The target is a periplasmic protein from Burkholderiaceae.

Target sequence: MIITFASQPPVYQGDVPSLTFAAFADGEHIACTISAEALEDHFGAASWREEDLQQAFESHRSSIEGAAEHVLSRVGGTSTSVMLRSGFFRFREARAQTSSSRA

Starting nanobody, numbered sequentially: QVQLVESGGGLAKPGGSLRLSCVATGTLKNFSVKGWYRQAPGKDRELVAEIDRDGSASYADSVKGRFTISRDDAKNAVYLQMSDLKSEDTAVYYCNIESFDLTGGMIVLDDYWGQGTRVTVSS

The predicted pose of the binder on its target:
């Protein structure tokens, strides 16, 4: 399965403070959402205000996209959306940081 | 809420065997990937073995042929049979379970970790 991500800034959603960004799994569009809590807990967001969430996302875009890729590869390409919550990231950075290896 | 309870760690001599067990309390979603990770002092946590929802297992090169992962989904359990233990296997071993359903409109992969069980291999 080949996964790519749109380069546009993520879309802020104030009702459930979160950011939504686009992935494509074998060409199929999948909405990926990361919670404000996850951005604050794991990616340095200073607050849950939109500008702070956007800054945290862009500063850690590759790590957040890597987490979405991991979820998509586990669940397969049949989902129309995935949600990344704070609990998912407790030990994920240790794996993601070491798994960018060349084969 | 799901909690993972590990057991089976302890002291072993080189060439010895241990069997690690991990049982999830509570209810897992219908699909899961289960695994064992380890962390030696001063080193990063590394994948030891994982077993996919279809029963396919994979192993770190350093443990292939010596360790066997298995799962018992009726008991919400995953096991690691460790044989031919070496001093380099000394670490805290952590159980990991990723759990998900495919029937929702928005997929959430639940990620659970145990507190760790220590394995010490020394003469």
């Amino acid at each position: 399965m080949i996964i790519t991500f749109a380069s546009q800034p993520p879309v802020y959603q104030g009702d459930v403070p979160s950011l939504t960004f686009a992935a494509f799994a074998d060409g199929e569009h999948i909405a990926c959402t990361i919670s404000a809590e996850a951005l604050e807990d794991h990616f340095g967001a200073a607050s849950w205000r939109e500008e702070d969430l956007q800054q945290a996302f862009e500063s850690h875009r590759s790590s957040i996209e890597g987490a979405a890729e991991h979820v998509l590869s586990r669940v397969g390409g049949t989902s129309t959306s995935v949600m990344l919550r704070s609990g998912f990231f407790r030990f994920r950075e240790a794996r993601a940081q070491t798994s960018s290896s060349r084969a | 809420q799901v909690q993972l309870v590990e057991s089976g760690g302890g002291l072993a001599k080189p060439g010895g065997s241990l069997r690690l067990s991990c049982v999830a309390t509570g209810t897992l979603k219908n699909f899961s990937v289960k695994g064992w990770y380890r962390q030696a002092p001063g080193k990063d946590r590394e994948l030891v073995a994982e077993i996919d929802r279809d029963g396919s297992a994979s192993y770190a090169d350093s443990v292939k042929g010596r360790f066997t992962i298995s799962r018992d989904d009726a008991k919400n359990a995953v096991y690691l049979q460790m044989s031919d233990l070496k001093s380099e296997d000394t670490a805290v071993y952590y159980c990991n379970i990723e759990s998900f359903d495919l029937t929702g409109g928005m997929i959430v992969l639940d990620d659970y970790w145990g507190q760790g069980t220590r394995v010490t291999v020394s003469s």

All structures, and all judgments of whether binding rises, falls or holds, are computed rather than measured.

Problem. True or false: with glutamate in place of Thr103 and arginine in place of Met106, the nanobody would outperform the starting reference.

Solution. False; it is predicted to underperform badly. In CDR3, Thr103 has no steady contact, while Met106 lies against the target's Met83. The design yields no reliable bound structure, so neither substitution can be singled out.

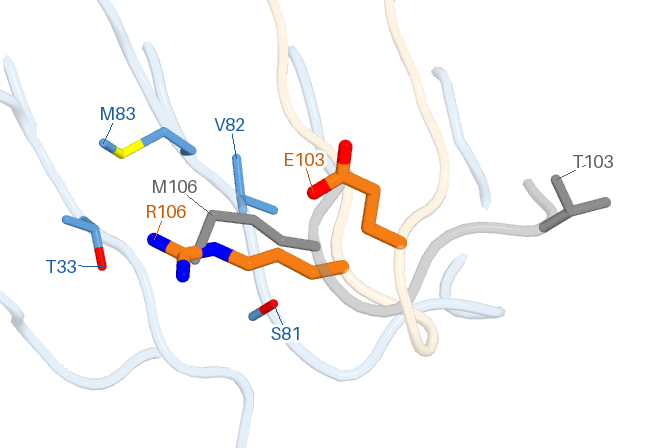
Positions 103 and 106 with target Ser81 and Met83; old side chains are gray, new ones orange and target residues blue. Only one of the repeated predictions is pictured each time, with dashes for its possible hydrogen bonds; the text follows the consensus of the predictions, so the two can differ.

Problem. What is the verdict on glutamine in place of Ser99 and arginine in place of Met106?

Solution. Strongly detrimental, by prediction. Ser99 in CDR3 has no stable partner, and again no dependable complex emerges. The shared Arg106 may be unsuitable in this background, but it is not tested alone.

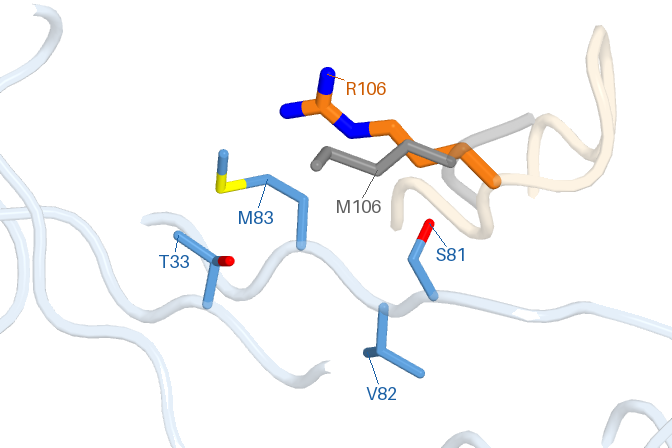
Arginine in place of Met106, with target Ser81, Val82 and Met83.

Problem. Do proline in place of Arg53, leucine in place of Asn96 and alanine in place of Leu102 undermine the reference?

Solution. Yes, predicted binding falls sharply. Arg53 in CDR2 and Asn96 in CDR3 only graze the target, while Leu102 covers target Val75. Alanine may shorten that reach and proline may distort CDR2, but the modelled complex is too uncertain to tell.

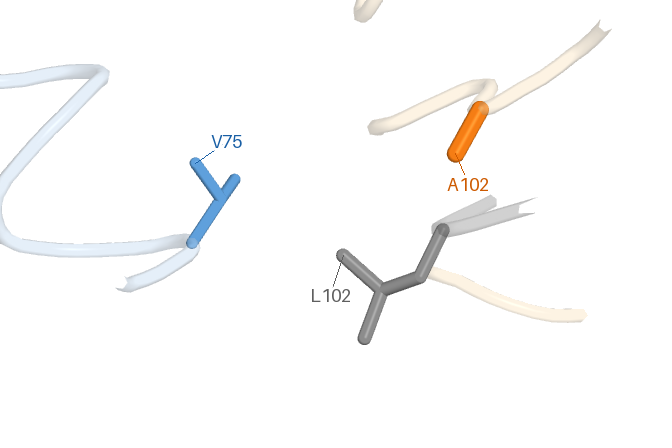
Alanine in place of Leu102, with target Val75.

Problem. Do isoleucine in place of Val33 and proline in place of Leu109 make the nanobody less effective?

Solution. No, it is predicted to be far more effective, and becomes the reference. Ile33 in CDR1 still rests on target Arg74. Pro109 keeps leucine's contacts with target Val71 and Phe88 and adds Leu84, while the binder's Glu98 and Phe100 gain packing against target His70 and Val71, respectively. Proline may stiffen CDR3 in a shape suited to this hydrophobic patch, though Ile33 could share the credit.

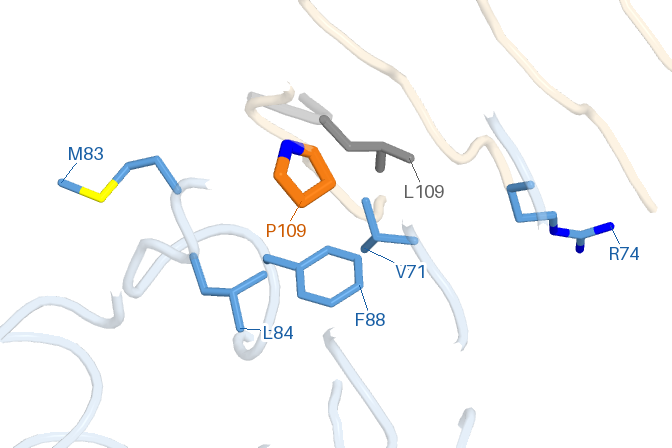
Proline in place of Leu109, with target Val71, Leu84 and Phe88.

Problem. True or false: histidine in place of Phe31 and glycine in place of Phe100 would improve on the reference.

Solution. False; predicted binding is much weaker, with no trustworthy pose. Phe31 in CDR1 touches target Val75, and Phe100 spans Val71, Arg74 and Val75 on the same helix. Losing that nonpolar cover is a plausible cause.

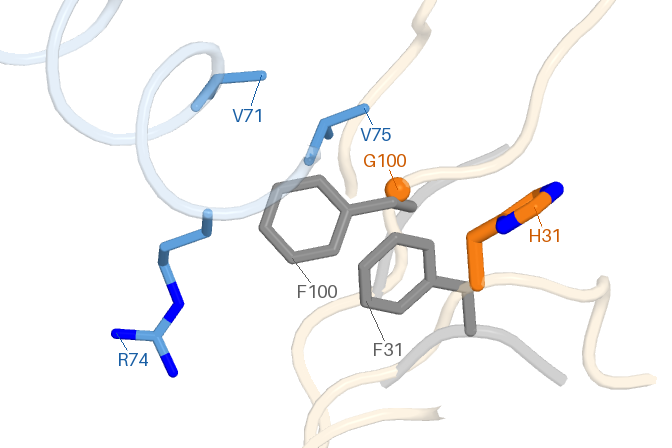
Histidine at 31 and glycine at 100, with target Val71, Arg74 and Val75.

Problem. What is the verdict on arginine in place of Phe31, lysine in place of Gly105 and tryptophan in place of Val108?

Solution. The prediction is strongly detrimental, and the binding mode is unresolved. Gly105 skims the target's Ser79–Ser81 loop and Val108 leans on target Arg85. Larger side chains might crowd these sites, and added positive charge may suit this arginine-rich surface poorly.

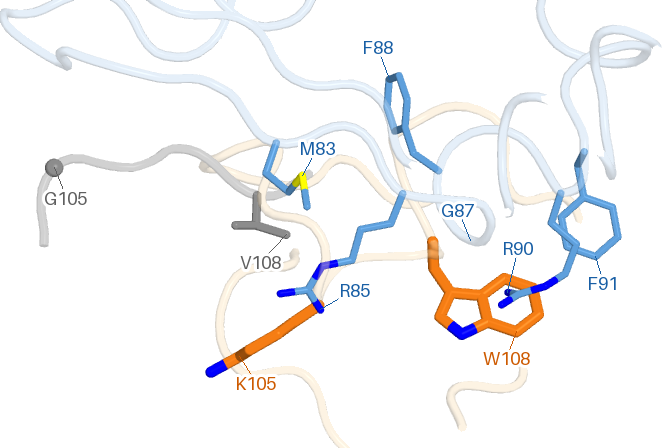
Trp108 and Lys105, laid onto the reference pose, with target Met83, Arg85 and Phe88.

Problem. Do glycine in place of Ile33, tyrosine in place of Phe100 and isoleucine in place of Pro109 undermine the reference?

Solution. Yes, severely, in the prediction. Gly33 hardly reaches target Arg74, Tyr100 retains only Val75, and Ile109 loses Leu84. The binder shifts, gaining contacts through Ser32 and Gly105 but losing packing through Phe31, Leu102 and Asp111. Thinner hydrophobic contact probably outweighs the gains.

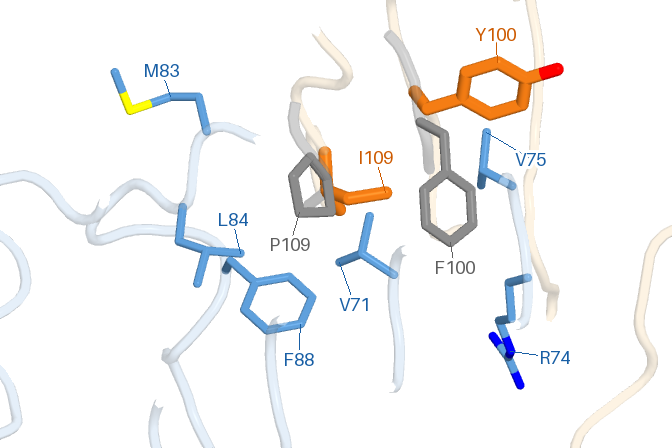
Ile109 and Tyr100, with target Val71, Val75, Leu84 and Phe88.

Problem. Do tryptophan in place of Asn96 and leucine in place of Pro109 make the nanobody less effective?

Solution. Yes, it is expected to be far less effective, and no convincing complex forms. In the reference, Asn96 hydrogen-bonds to target Arg95, a role a bulky indole would struggle to fill. Leucine also reverses part of the earlier gain, so both may contribute.

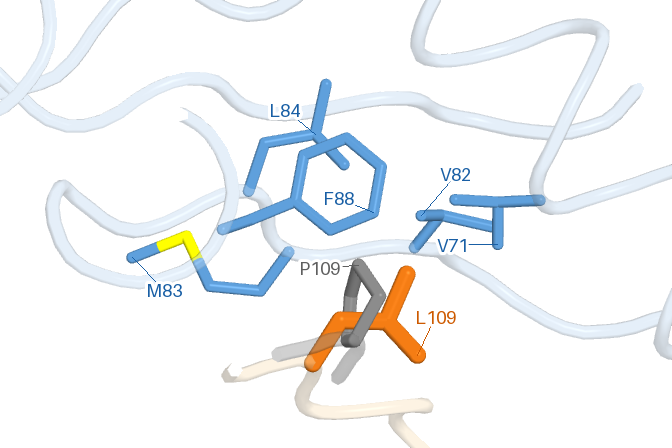
Leucine in place of Pro109, with target Val71, Leu84 and Phe88.

Problem. True or false: glutamine in place of Glu98, tyrosine in place of Met106 and aspartate in place of Val108 would outperform the reference.

Solution. False; predicted binding drops steeply. Gln98 keeps the hydrogen bond to target His70 but, being neutral, loses the salt bridges to Arg74 and Arg95. Tyr106 loses target Met83, and Pro109 slips off Leu84. A new salt bridge from Asp108 to target Arg85 apparently cannot compensate.

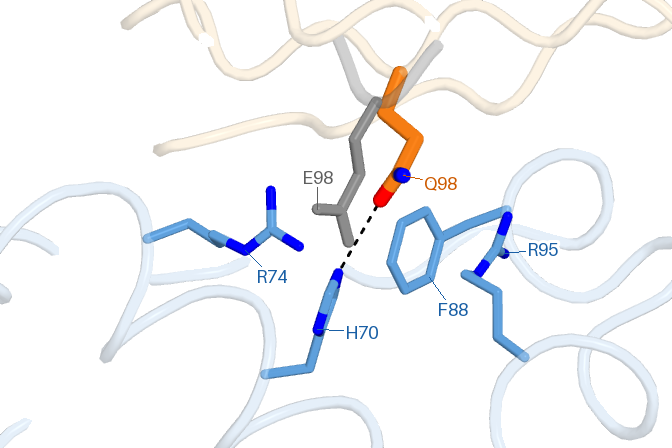
Glutamine in place of Glu98, with target His70, Arg74 and Arg95.

Problem. What is the verdict on tyrosine in place of Phe100 and asparagine in place of Asp111?

Solution. About neutral, by prediction, so the reference stays. Tyr100 preserves the ring's contacts with target Val71, Arg74 and Val75. Asn111 gives up a salt bridge to target Arg95 but stays against Phe88 and hydrogen-bonds to the backbone of Gly87 and Phe88, perhaps an even trade.

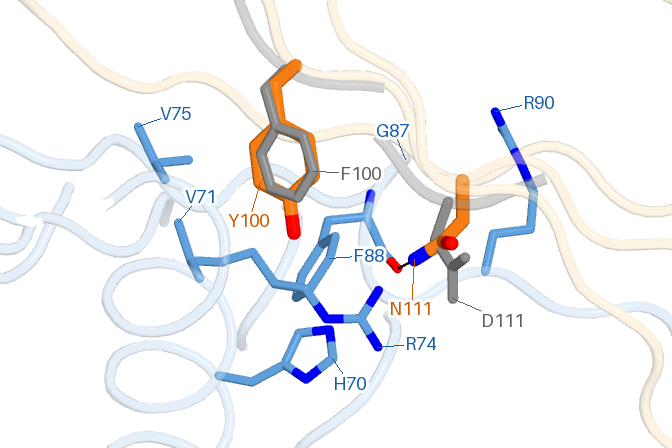
Tyr100 and Asn111, with target Val71, Arg74, Val75, Gly87 and Phe88.

Problem. Do leucine in place of Gly105, glycine in place of Met106, leucine in place of Pro109 and arginine in place of Asp110 undermine the reference?

Solution. Yes, the predicted loss is large, leaving no credible pose. Gly106 has no side chain to set against target Ser81 and Met83, and proline's rigidity is gone. Asp110 merely brushes target Gly87 and Phe88, but arginine there might be repelled by the target's nearby arginines.

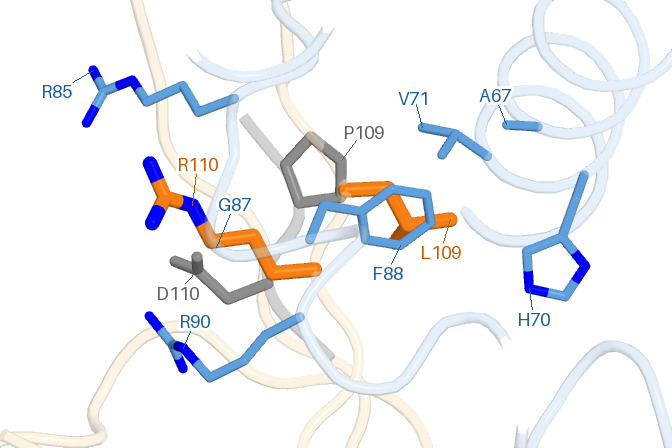
Leu109 and Arg110, laid onto the reference pose, with target Val71, Arg85 and Phe88.

Problem. Do serine in place of Arg53, serine in place of Asp101, glutamate in place of Thr103 and arginine in place of Met106 make the nanobody less effective?

Solution. No, it is predicted to be more effective, and becomes the reference. Glu103 gains a salt bridge to target Arg85, and Arg106 lies along Ser81 and Met83 as methionine does, probably using its long aliphatic stem. Positions 53 and 101 have no steady contact before or after. Framework Trp113 gains target Thr98, although the binder's Phe31, Leu102 and Ile107 lose some packing. Glu103 and Arg106 fare badly in the starting design, so their value seems to depend on the surrounding sequence.

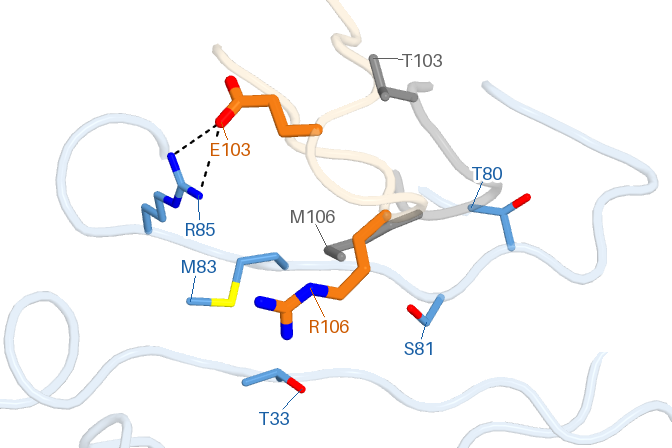
Glu103 and Arg106, with target Ser81, Met83 and Arg85.

Problem. True or false: tryptophan in place of Phe31, methionine in place of Lys34 and glutamine in place of Ser99 would outperform the reference.

Solution. True, predicted binding improves, and this design becomes the reference. Trp31 reaches target Val75, which Phe31 no longer holds. Positions 34 and 99 make no lasting contact either way, so the larger ring is the likeliest explanation, though indirect effects remain possible.

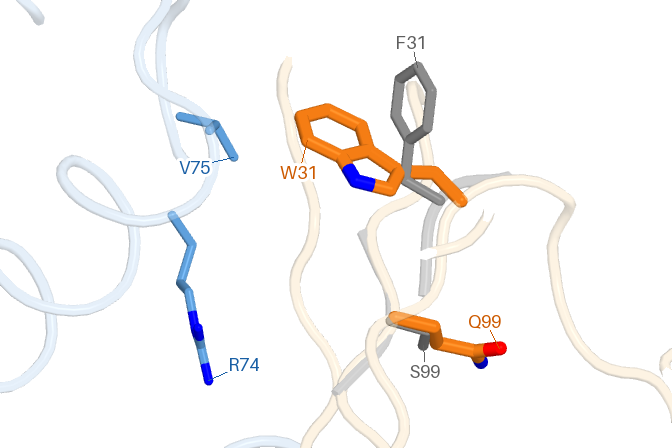
Trp31 and Gln99, with target Arg74 and Val75.

Problem. What is the verdict on glutamine in place of Asn96 and arginine in place of Glu98?

Solution. Strongly detrimental, as modelled. Gln96 loses the hydrogen bond to target Arg95, and Arg98 abandons His70, Arg74 and Arg95 for Phe88. The binder moves, and despite new contacts through Arg45 and Asp111, framework Tyr37 and Gln39 lose their hold. A positive charge between target arginines is probably repelled.

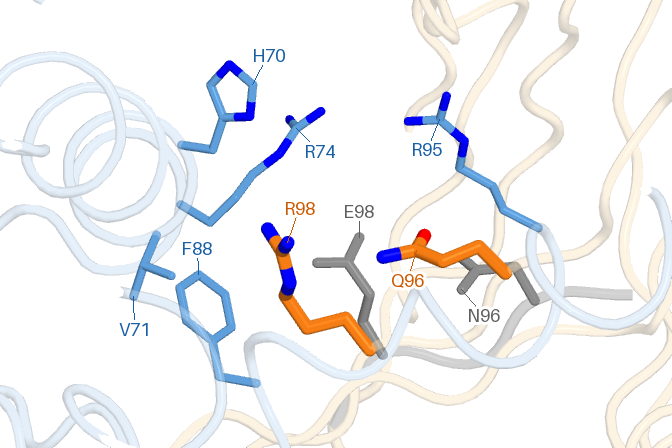
Gln96 and Arg98, with target His70, Arg74, Phe88 and Arg95.

Problem. Do tyrosine in place of Phe100 and isoleucine in place of Tyr112 undermine the reference?

Solution. Yes, predicted binding is far weaker. Tyr100 keeps target Arg74 and Val75, and position 112 is marginal with either residue, so these contacts do not explain the loss. Framework Tyr37, Gln39 and Arg45 lose contacts with target Gln97 and Thr98, suggesting an indirect effect.

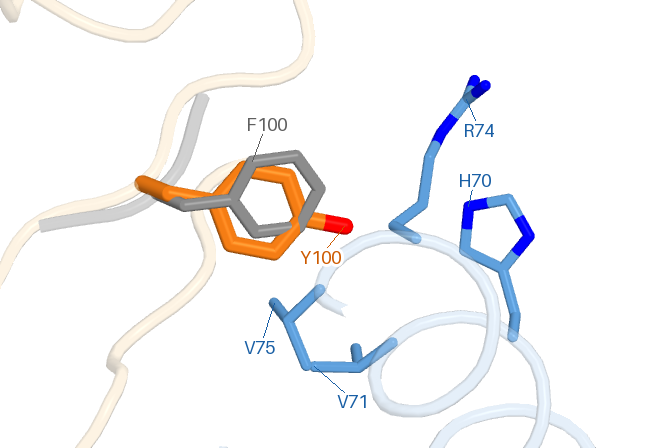
Tyrosine in place of Phe100, with target Arg74 and Val75.

Problem. Do threonine in place of Glu98 and arginine in place of Ile107 make the nanobody less effective?

Solution. Yes, much less effective, by prediction. Arg107 keeps isoleucine's packing on target Val75 and Thr80 and its backbone hydrogen bonds to Ser81 and Met83. Short, neutral Thr98 loses target His70, Arg74 and Arg95, and framework Tyr37 and Gln39 also let go. Losing glutamate is the likelier cause.

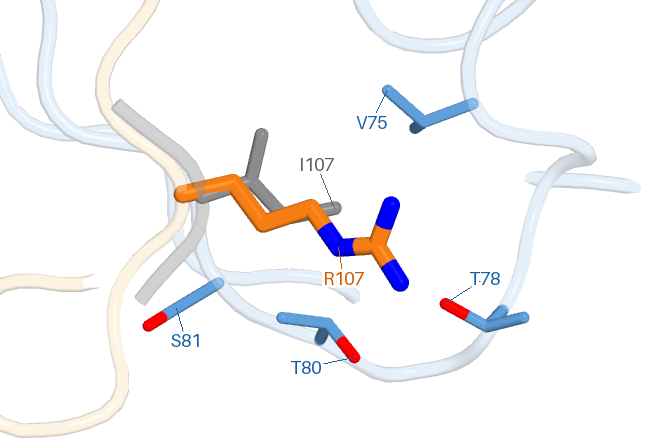
Arginine in place of Ile107, with target Val75, Thr80 and Ser81.

The best design, predicted to bind far better than the start, carries Trp31, Ile33, Met34, Ser53, Gln99, Ser101, Glu103, Arg106 and Pro109.

Final sequence: QVQLVESGGGLAKPGGSLRLSCVATGTLKNWSIMGWYRQAPGKDRELVAEIDSDGSASYADSVKGRFTISRDDAKNAVYLQMSDLKSEDTAVYYCNIEQFSLEGGRIVPDDYWGQGTRVTVSS

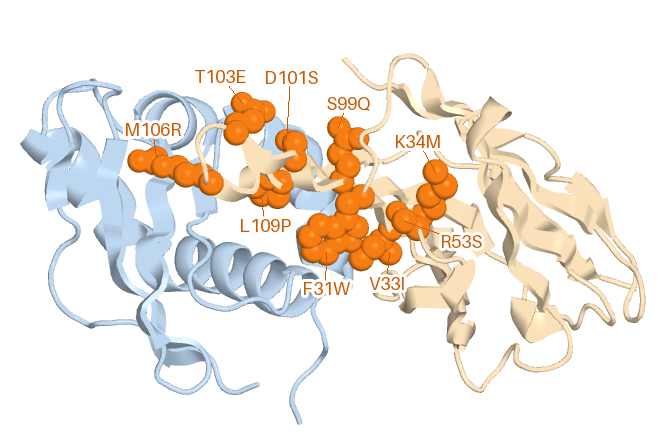
The final complex, with target pale blue, binder pale orange and substituted side chains as orange spheres.

The predictions favor acidic binder residues facing the target's arginines: Glu98 between Arg74 and Arg95, Glu50 at Arg74, and Glu103 at Arg85. Asp111 also pairs with Arg95 but appears more replaceable. They favor aromatic or hydrophobic side chains at binder positions 31, 33 and 100 against the helix bearing Arg74 and Val75, and proline at 109 against target Val71, Leu84 and Phe88.

Along target Ser81 and Met83, the favored arrangement is a long, flexible side chain at binder position 106 and backbone pairing through 107. The binder's Asn96, Tyr37, Gln39, Arg45 and Trp113 hold the target helix from Phe91 to Thr98. Although always tested alongside other substitutions, the changes to avoid are removing the charge at 98, enlarging Asn96, replacing Pro109, and reducing 33, 100 or 106 to glycine.